Designing a minibinder against a Eubacteriales phage portal protein

The site on this phage portal protein from Eubacteriales poses a problem of mixed chemistry. A few nonpolar side chains lie among acids, amides and a lysine, spread over helices and loops. A binder has to cover the greasy parts while compensating any polar group that it cuts off from water.

Target sequence: MSSLKAFLNPVQVENKEVVVSNRFMEEGKVIPFIIRPITQKENEFLIKKYTRKDKKGAENFNRTEYVQALTACAVVFPNLNDAKLQEKYGLGDTEVLKNMLLVGEYATLASEVQTLSGLDTDINEDIEEAKNE

Starting binder, a helical design of 77 residues: SLEAEIRKALIELLKKFEKAEGDPKAQEKVFEAMVDAVAKMAKDSPDLREKFGDYLEDYGFNQKVENAERLLQKLNN

Predicted complex (target, then binder):
């Protein structure tokens, strides 16, 4: 019978640095975002939060708000819950990102968050295949 | 506006929460003060109570505030 050791000590998926643009600089250096992988439990919480039932009981999933929340939840740096950031950009980690980032910067960050957690593996596979050809 | 006043009050409390870093009991008390502020200021505005209640739920979760779920029940009347 196989031991439980592999499941008690899985290899950790590391945080990732993501440069969304050159607009975020400190002392002449471009500063990246740092993102982390999202756990299945966190993902289930977000899916449930952004799924609503209409009058007929049918479920309506707000993918836009879900992606915004997923992206914000994954950001380790900068701290999107920081009082100075929320004072400048608005209350809430999602509000901070939406008001801080340009549309393309946001898309880059959201794509990287999904890739790091394995939510969009087929897209990454296609990109890597294109690069090797 | 009332929404702007609530945001301003919450920002000041966020600063206090950050100063209590490393002291979970102090952070819990500040979180309770955030809940109390929304409960008081938005008592006659169900929409604002819902909006800031949602914010506080997310904040408490993200900051791993002990007893956040119990404290948030004050907003349910």
């Amino acid at each position: 019978m196989s031991s439980l050791k592999a499941f008690l000590n899985p290899v950790q998926v590391e945080n990732k640095e993501v440069v969304v643009s050159n607009r975020f600089m400190e002392e002449g250096k471009v500063i990246p975002f740092i993102i982390r992988p999202i756990t299945q439990k966190e993902n289930e919480f977000l899916i449930k939060k952004y799924t609503r039932k209409d009058k007929k009981g049918a479920e309506n999933f707000n993918r836009t708000e879900y992606v915004q929340a997923l992206t914000a939840c994954a950001v380790v740096f900068p701290n999107l819950n920081d009082a100075k950031l929320q004072e400048k950009y608005g209350l809430g980690d999602t509000e901070v990102l939406k008001n801080m980032l340009l549309v393309g910067e946001y898309a880059t960050l959201a794509s990287e968050v999904q890739t790091l957690s394995g939510l969009d593996t087929d897209i990454n596979e296609d990109i890597e295949e294109a690069k090797n050809e | 506006s009332l929404e702007a006043e609530i945001r301003k009050a919450l920002i000041e409390l966020l600063k206090k929460f950050e100063k209590a870093e490393g002291d979970p009991k102090a952070q819990e008390k500040v979180f309770e003060a955030m809940v109390d502020a929304v409960a008081k200021m938005a008592k006659d505005s169900p929409d604002l109570r819902e909006k800031f209640g949602d914010y506080l739920e997310d904040y408490g979760f993200n900051q791993k505030v002990e007893n956040a779920e119990r404290l948030l029940q004050k907003l349910n009347n």

Every structure and binding outcome here comes from computation, and none is measured. Each step makes one mutation in the working design, the best binder found up to that point.

1. How would you describe the impact of N62Q on predicted binding? Prediction: Strongly negative, most likely. Binder N62, in helix 3, hydrogen bonds to target D93. Glutamine carries the same amide one carbon farther out and bonds to both D93 and N81 of the target. The contacts do not explain the loss, though the longer side chain may fit only with strain. Asparagine stays.

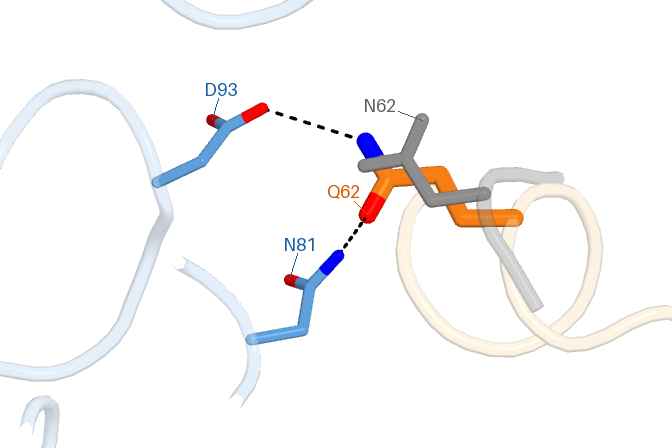
N62Q beside target N81 and D93, with the old side chain in gray, the new one in orange and target residues in blue. The close-ups each come from a single predicted structure, whose polar contacts are dashed; only those that persist from model to model count as bonds in the text.

2. Sort Y55F into one of three bins: predicted stronger binder, weaker binder, or no change. Prediction: Stronger binder. Binder Y55, in helix 3, rests against target L91 and G92 and hydrogen bonds to target Q86. Phenylalanine keeps the packing and gives up that bond, while binder N62 gains one to target N81. The hydroxyl may cost more to bury than its bond repays. Y55F enters the working design.

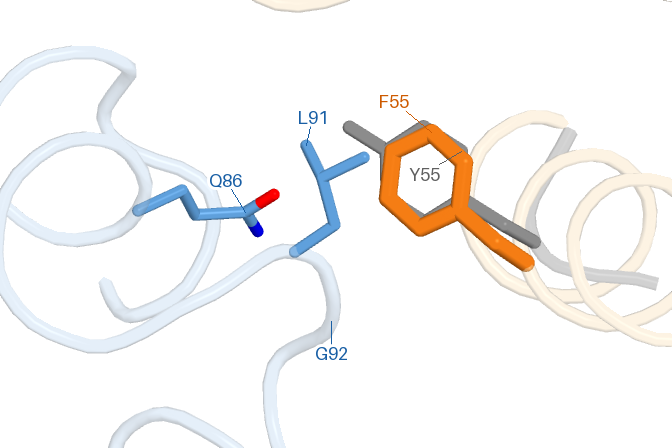
Y55F with target Q86, L91 and G92.

3. After the F55L mutation, does predicted binding go down? Prediction: Yes, it goes down sharply. Leucine still touches target L91 and G92, but probably cannot cover this loop as a broad, flat ring does. Elsewhere, binder L14 leaves target A83 and binder N62 loses its bond to target N81. New contacts from binder E18 and E57 to target D82 and K49, respectively, do not compensate. F55 stays.

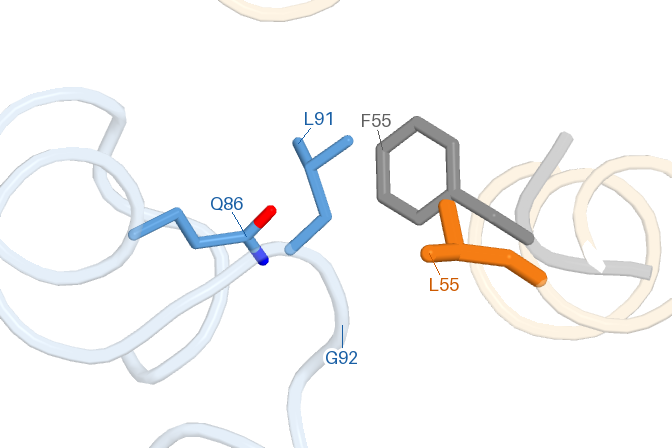
F55L with target Q86, L91 and G92.

4. Is the Q63M variant modelled as a weaker or stronger partner for the target? Prediction: Stronger, it appears. Binder Q63, in helix 3, only grazes target N81, whereas methionine settles against it, which plausibly accounts for the gain. In the same model, binder D58 is no longer near the like charge of target D93, and binder F61 loses contact with target F45. Q63M is carried forward.

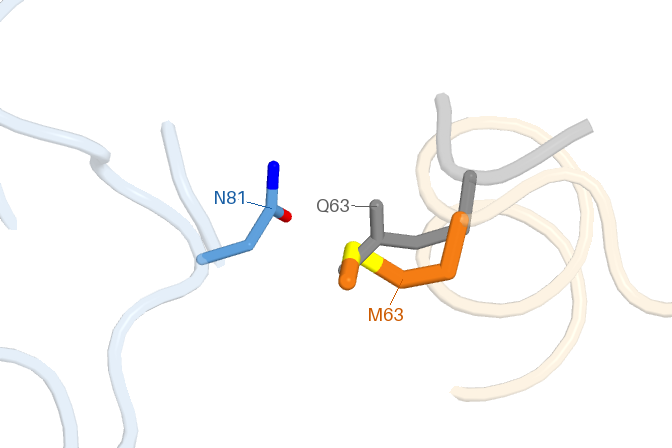
Q63M with target N81.

5. Is E18W expected to render the binder less effective at binding the target? Prediction: Yes, less effective. Binder E18, in helix 1, lies near the acidic target D82, but touches target A83 and hydrogen bonds to its backbone. Tryptophan spreads over target N79, N81, D82 and A83, and both it and binder Y59 bond to the N81 backbone. The wider footprint seems a poor trade for glutamate's bond to A83. E18 stays.

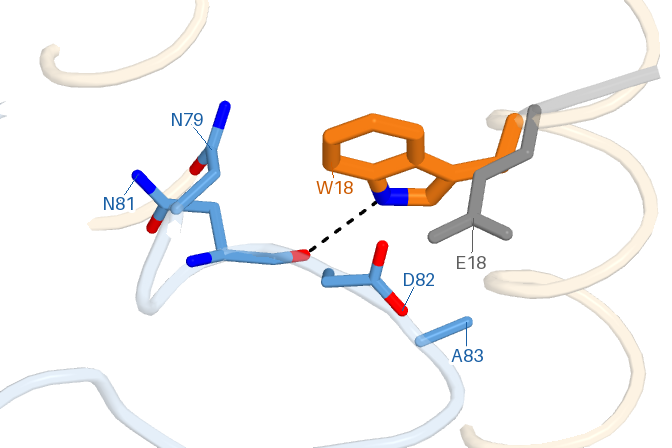
E18W with target N79, N81, D82 and A83.

6. Predict the direction in which E69P shifts affinity for the target. Prediction: Neither direction; affinity is likely about unchanged. Binder position 69, in helix 4, makes no lasting contact with the target as either residue. Proline can disrupt a helix, but any such cost does not show in this outcome. The mutation is not adopted.

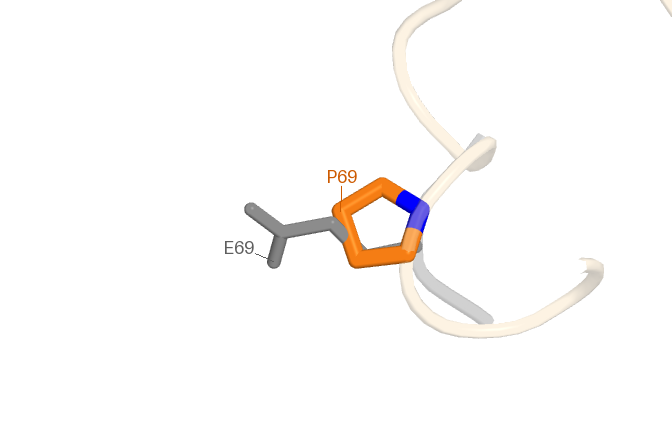
E69P, with no target residue near enough to be drawn.

7. How would you describe the impact of L14H on modelled binding? Prediction: Strongly negative, most likely. Binder L14, in helix 1, nestles against target A83 and Q86. The histidine variant cannot be placed reliably on the target, so its contacts are unknown. A polar ring plausibly suits this spot less well than a nonpolar chain. The working design keeps L14.

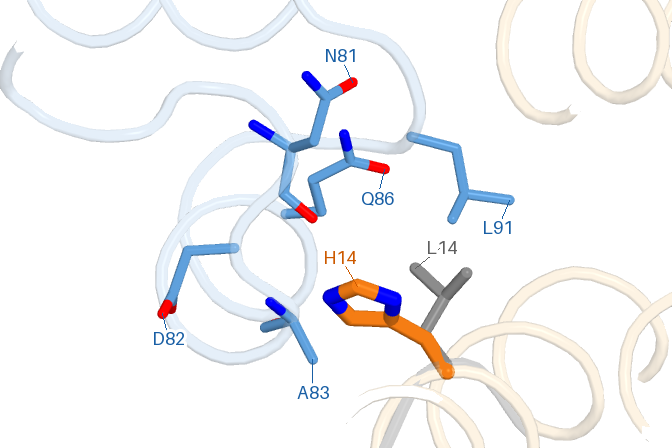
L14H laid onto the earlier design's pose, with target N81, D82, A83, Q86 and L91.

8. Where does E18Y belong: predicted stronger binder, weaker binder, or no change? Prediction: Much weaker binder. Tyrosine contacts and hydrogen bonds to target N79, N81 and D82, but abandons A83. Binder F61 gains contact with target E42 and F45, and binder K64 pairs with E42, while binder N62 loses its bond to N81. Both aromatic replacements forfeit the bond to the A83 backbone, suggesting that it matters more than escaping the charge of D82. E18 remains.

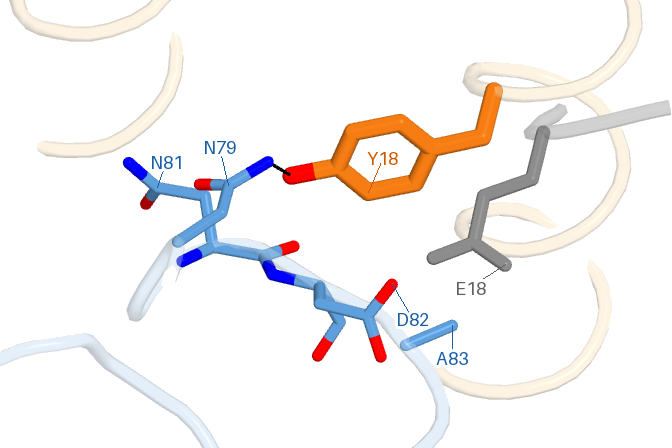
E18Y with target N79, N81, D82 and A83.

9. After the F55M mutation, does computed binding fall? Prediction: Yes, it falls a long way. Methionine reaches target L91 but loses the ring's contact with target G92, and binder N62 no longer bonds to target N81. Binder Y59 now touches and bonds to target Q86, and binder F61 meets target F45. A flexible chain seems a poor substitute for the ring despite those gains. F55 is retained.

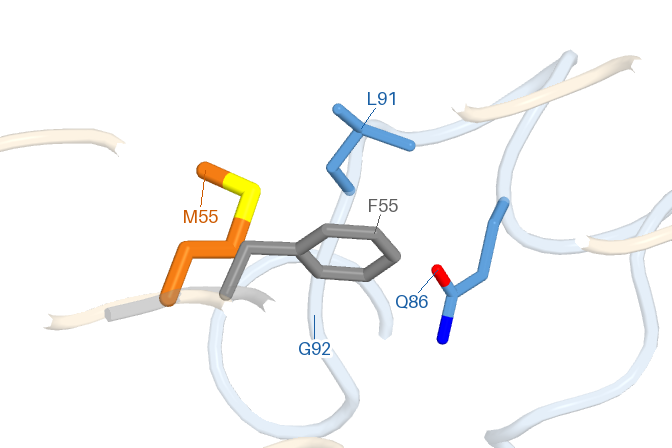
F55M with target Q86, L91 and G92.

10. Is the F52L variant predicted to be a weaker or stronger partner? Prediction: Apparently neither. Binder F52, in helix 3, leans on target L91, which the smaller leucine hardly reaches. That contact seems dispensable, perhaps because binder R7, L10, I11 and F55 also surround L91. With no clear gain, the working design keeps F52.

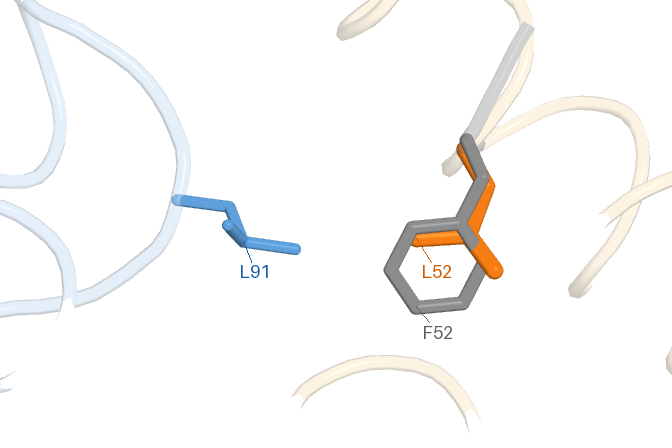
F52L with target L91.

11. Does L14F make the modelled binder less effective at binding? Prediction: Yes, far less effective. Leucine sits against target A83 and Q86, whereas phenylalanine keeps A83 but trades Q86 for target L91. The bond from binder N62 to target N81 also disappears. Since both side chains are nonpolar, the ring's size or shape is the likely trouble. L14 stays.

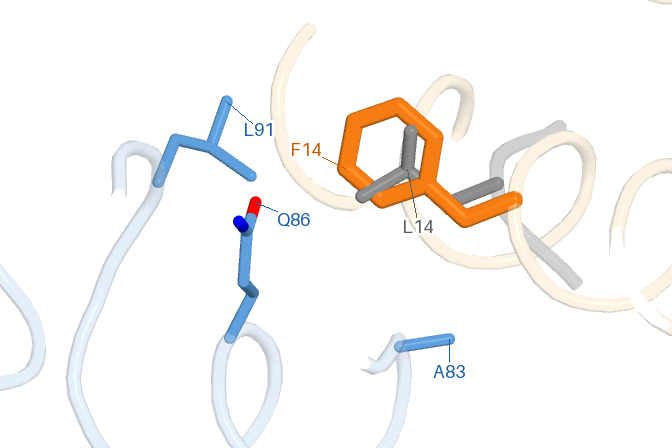
L14F with target A83, Q86 and L91.

12. Predict which way F61R moves affinity for the target. Prediction: Upward; affinity likely rises. In the working design, F61 of helix 3 has no steady partner on the target. Arginine lies against target F45, although this brings it near the positive target K49. Its long chain and flat, charged tip suit an aromatic neighbour, and that benefit presumably outweighs the repulsion. F61R joins the working design.

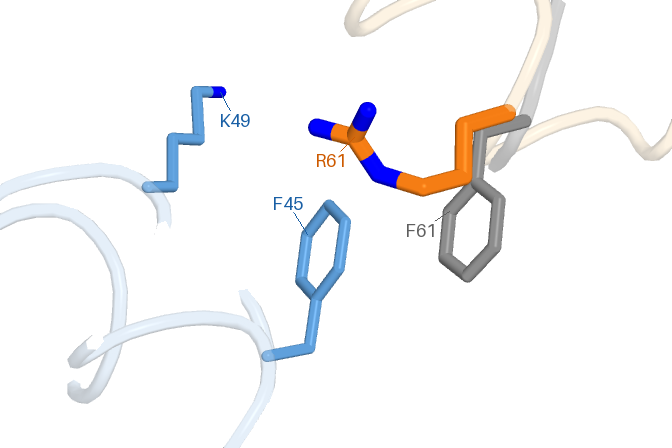
F61R with target F45 and K49.

13. What impact would you expect F55K to have on binding? Prediction: A strongly negative one, most likely. Lysine touches target L91 and bonds to its backbone, but loses target G92. Binder N62 parts from target N81 altogether, while binder Y59 engages target Q86 and binder E18 touches target D82. Putting a charge in the ring's nonpolar setting probably adds to the cost of lost packing. F55 stays.

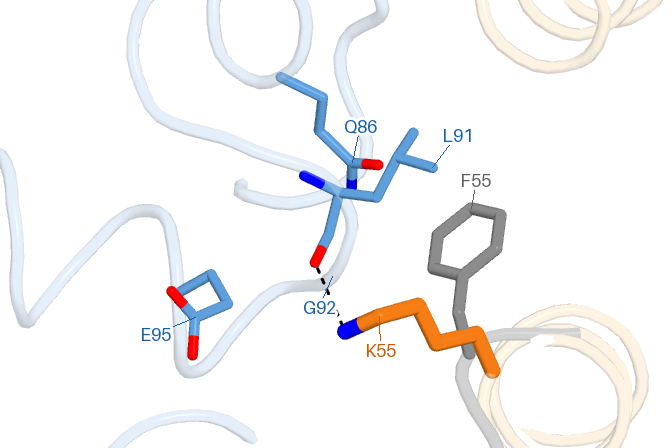
F55K with target Q86, L91, G92 and E95.

14. Sort L14M by its expected effect: stronger binder, weaker binder, or no change. Prediction: Essentially no change. Methionine contacts target A83 and Q86, just as leucine does. Set beside histidine and phenylalanine, it suggests that this position accepts a nonpolar chain much more readily than a rigid ring. The mutation is not carried forward.

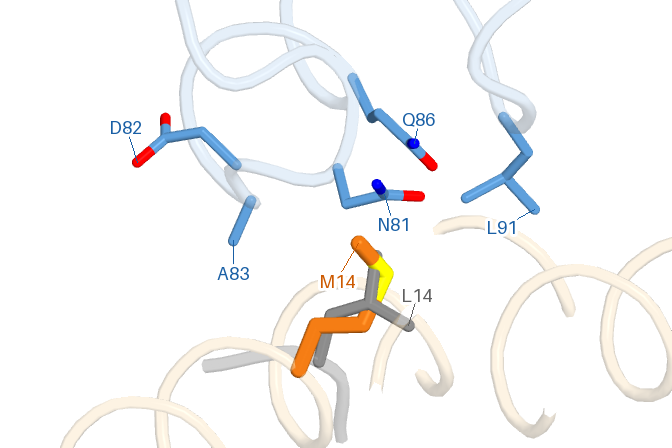
L14M with target N81, D82, A83, Q86 and L91.

15. After the K15Y mutation, does predicted binding drop? Prediction: No, it stays roughly level. Binder K15, in helix 1, forms a salt bridge with target E87. Tyrosine hydrogen bonds to that acid instead and lies along target A83, K84 and E87, while binder E12 is no longer near the like charge of E87. These changes seem to offset the lost salt bridge. K15 is kept.

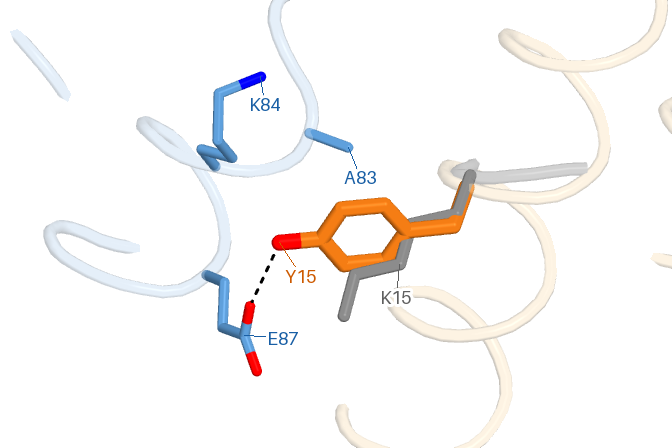
K15Y with target A83, K84 and E87.

16. Is the F55I variant computed to be a weaker or stronger partner? Prediction: Weaker, it appears. Isoleucine holds on to target L91 but not G92. Binder Y59 gains packing and a hydrogen bond with target Q86, while binder N62 loses both with target N81. Nonpolar character alone apparently cannot replace the shape of the ring. The working design is unchanged.

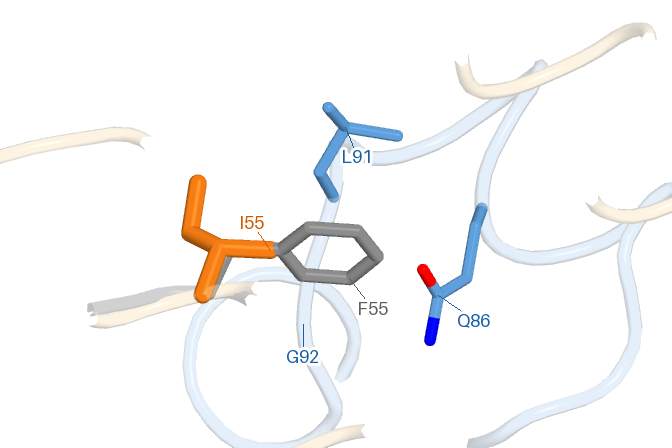
F55I with target Q86, L91 and G92.

17. Would you expect F55Q to leave the binder less effective at binding? Prediction: Yes, less effective. Of the ring's two target partners, glutamine keeps L91 and loses G92. Binder Y59 again engages target Q86 as binder N62 lets go of target N81. This polar chain behaves much like isoleucine, which points to the missing ring as the shared cause. F55 remains.

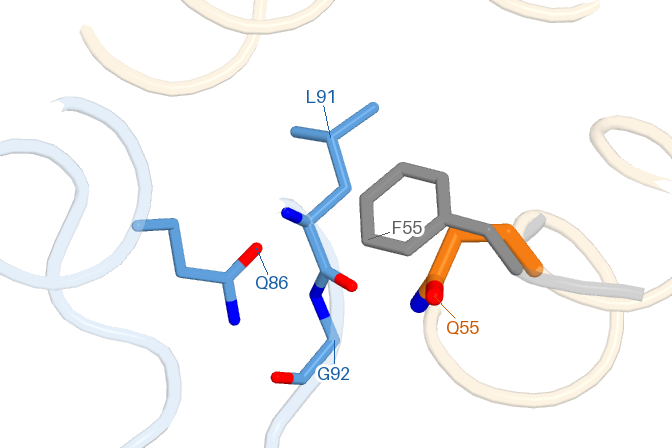
F55Q with target Q86, L91 and G92.

The best design overall is Y55F/F61R/Q63M, which has a confidently modelled interface and is predicted to bind far better than the starting binder.

Final sequence: SLEAEIRKALIELLKKFEKAEGDPKAQEKVFEAMVDAVAKMAKDSPDLREKFGDFLEDYGRNMKVENAERLLQKLNN

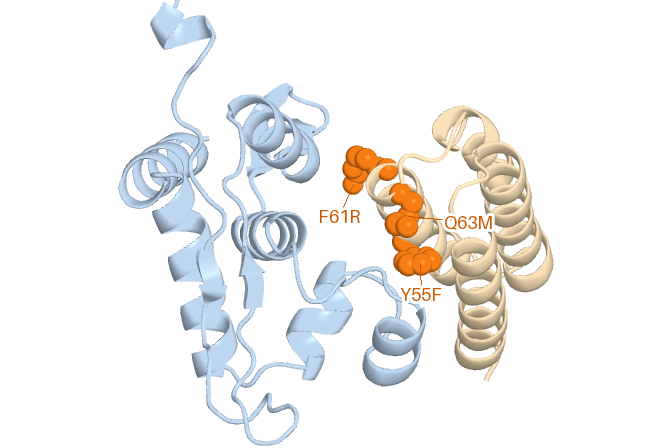
The whole final complex, with the target in pale blue, the binder in pale orange and the Y55F/F61R/Q63M side chains as orange spheres.

The predictions favor a binder that surrounds target L91 with R7, L10 and I11 from helix 1 and F52 and F55 from helix 3. Position 55 does best with phenylalanine lying against target L91 and G92. Tyrosine is less favorable, and every nonaromatic replacement tried does worse than phenylalanine and also breaks the bond from binder N62 to target N81. Position 52 tolerates leucine. Farther along helix 3, the models prefer arginine at 61 against target F45, the short amide of N62 linking target N81 and D93, and methionine at 63 against N81.

On binder helix 1, the predictions favor leucine or methionine at 14, facing target A83 and Q86, and glutamate at 18, bonded to the A83 backbone. Position 15 can meet target E87 with either lysine or tyrosine. The changes to avoid are rings at binder positions 14 and 18, a longer amide at 62 and loss of the ring at 55, even when the replacement appears to add contacts.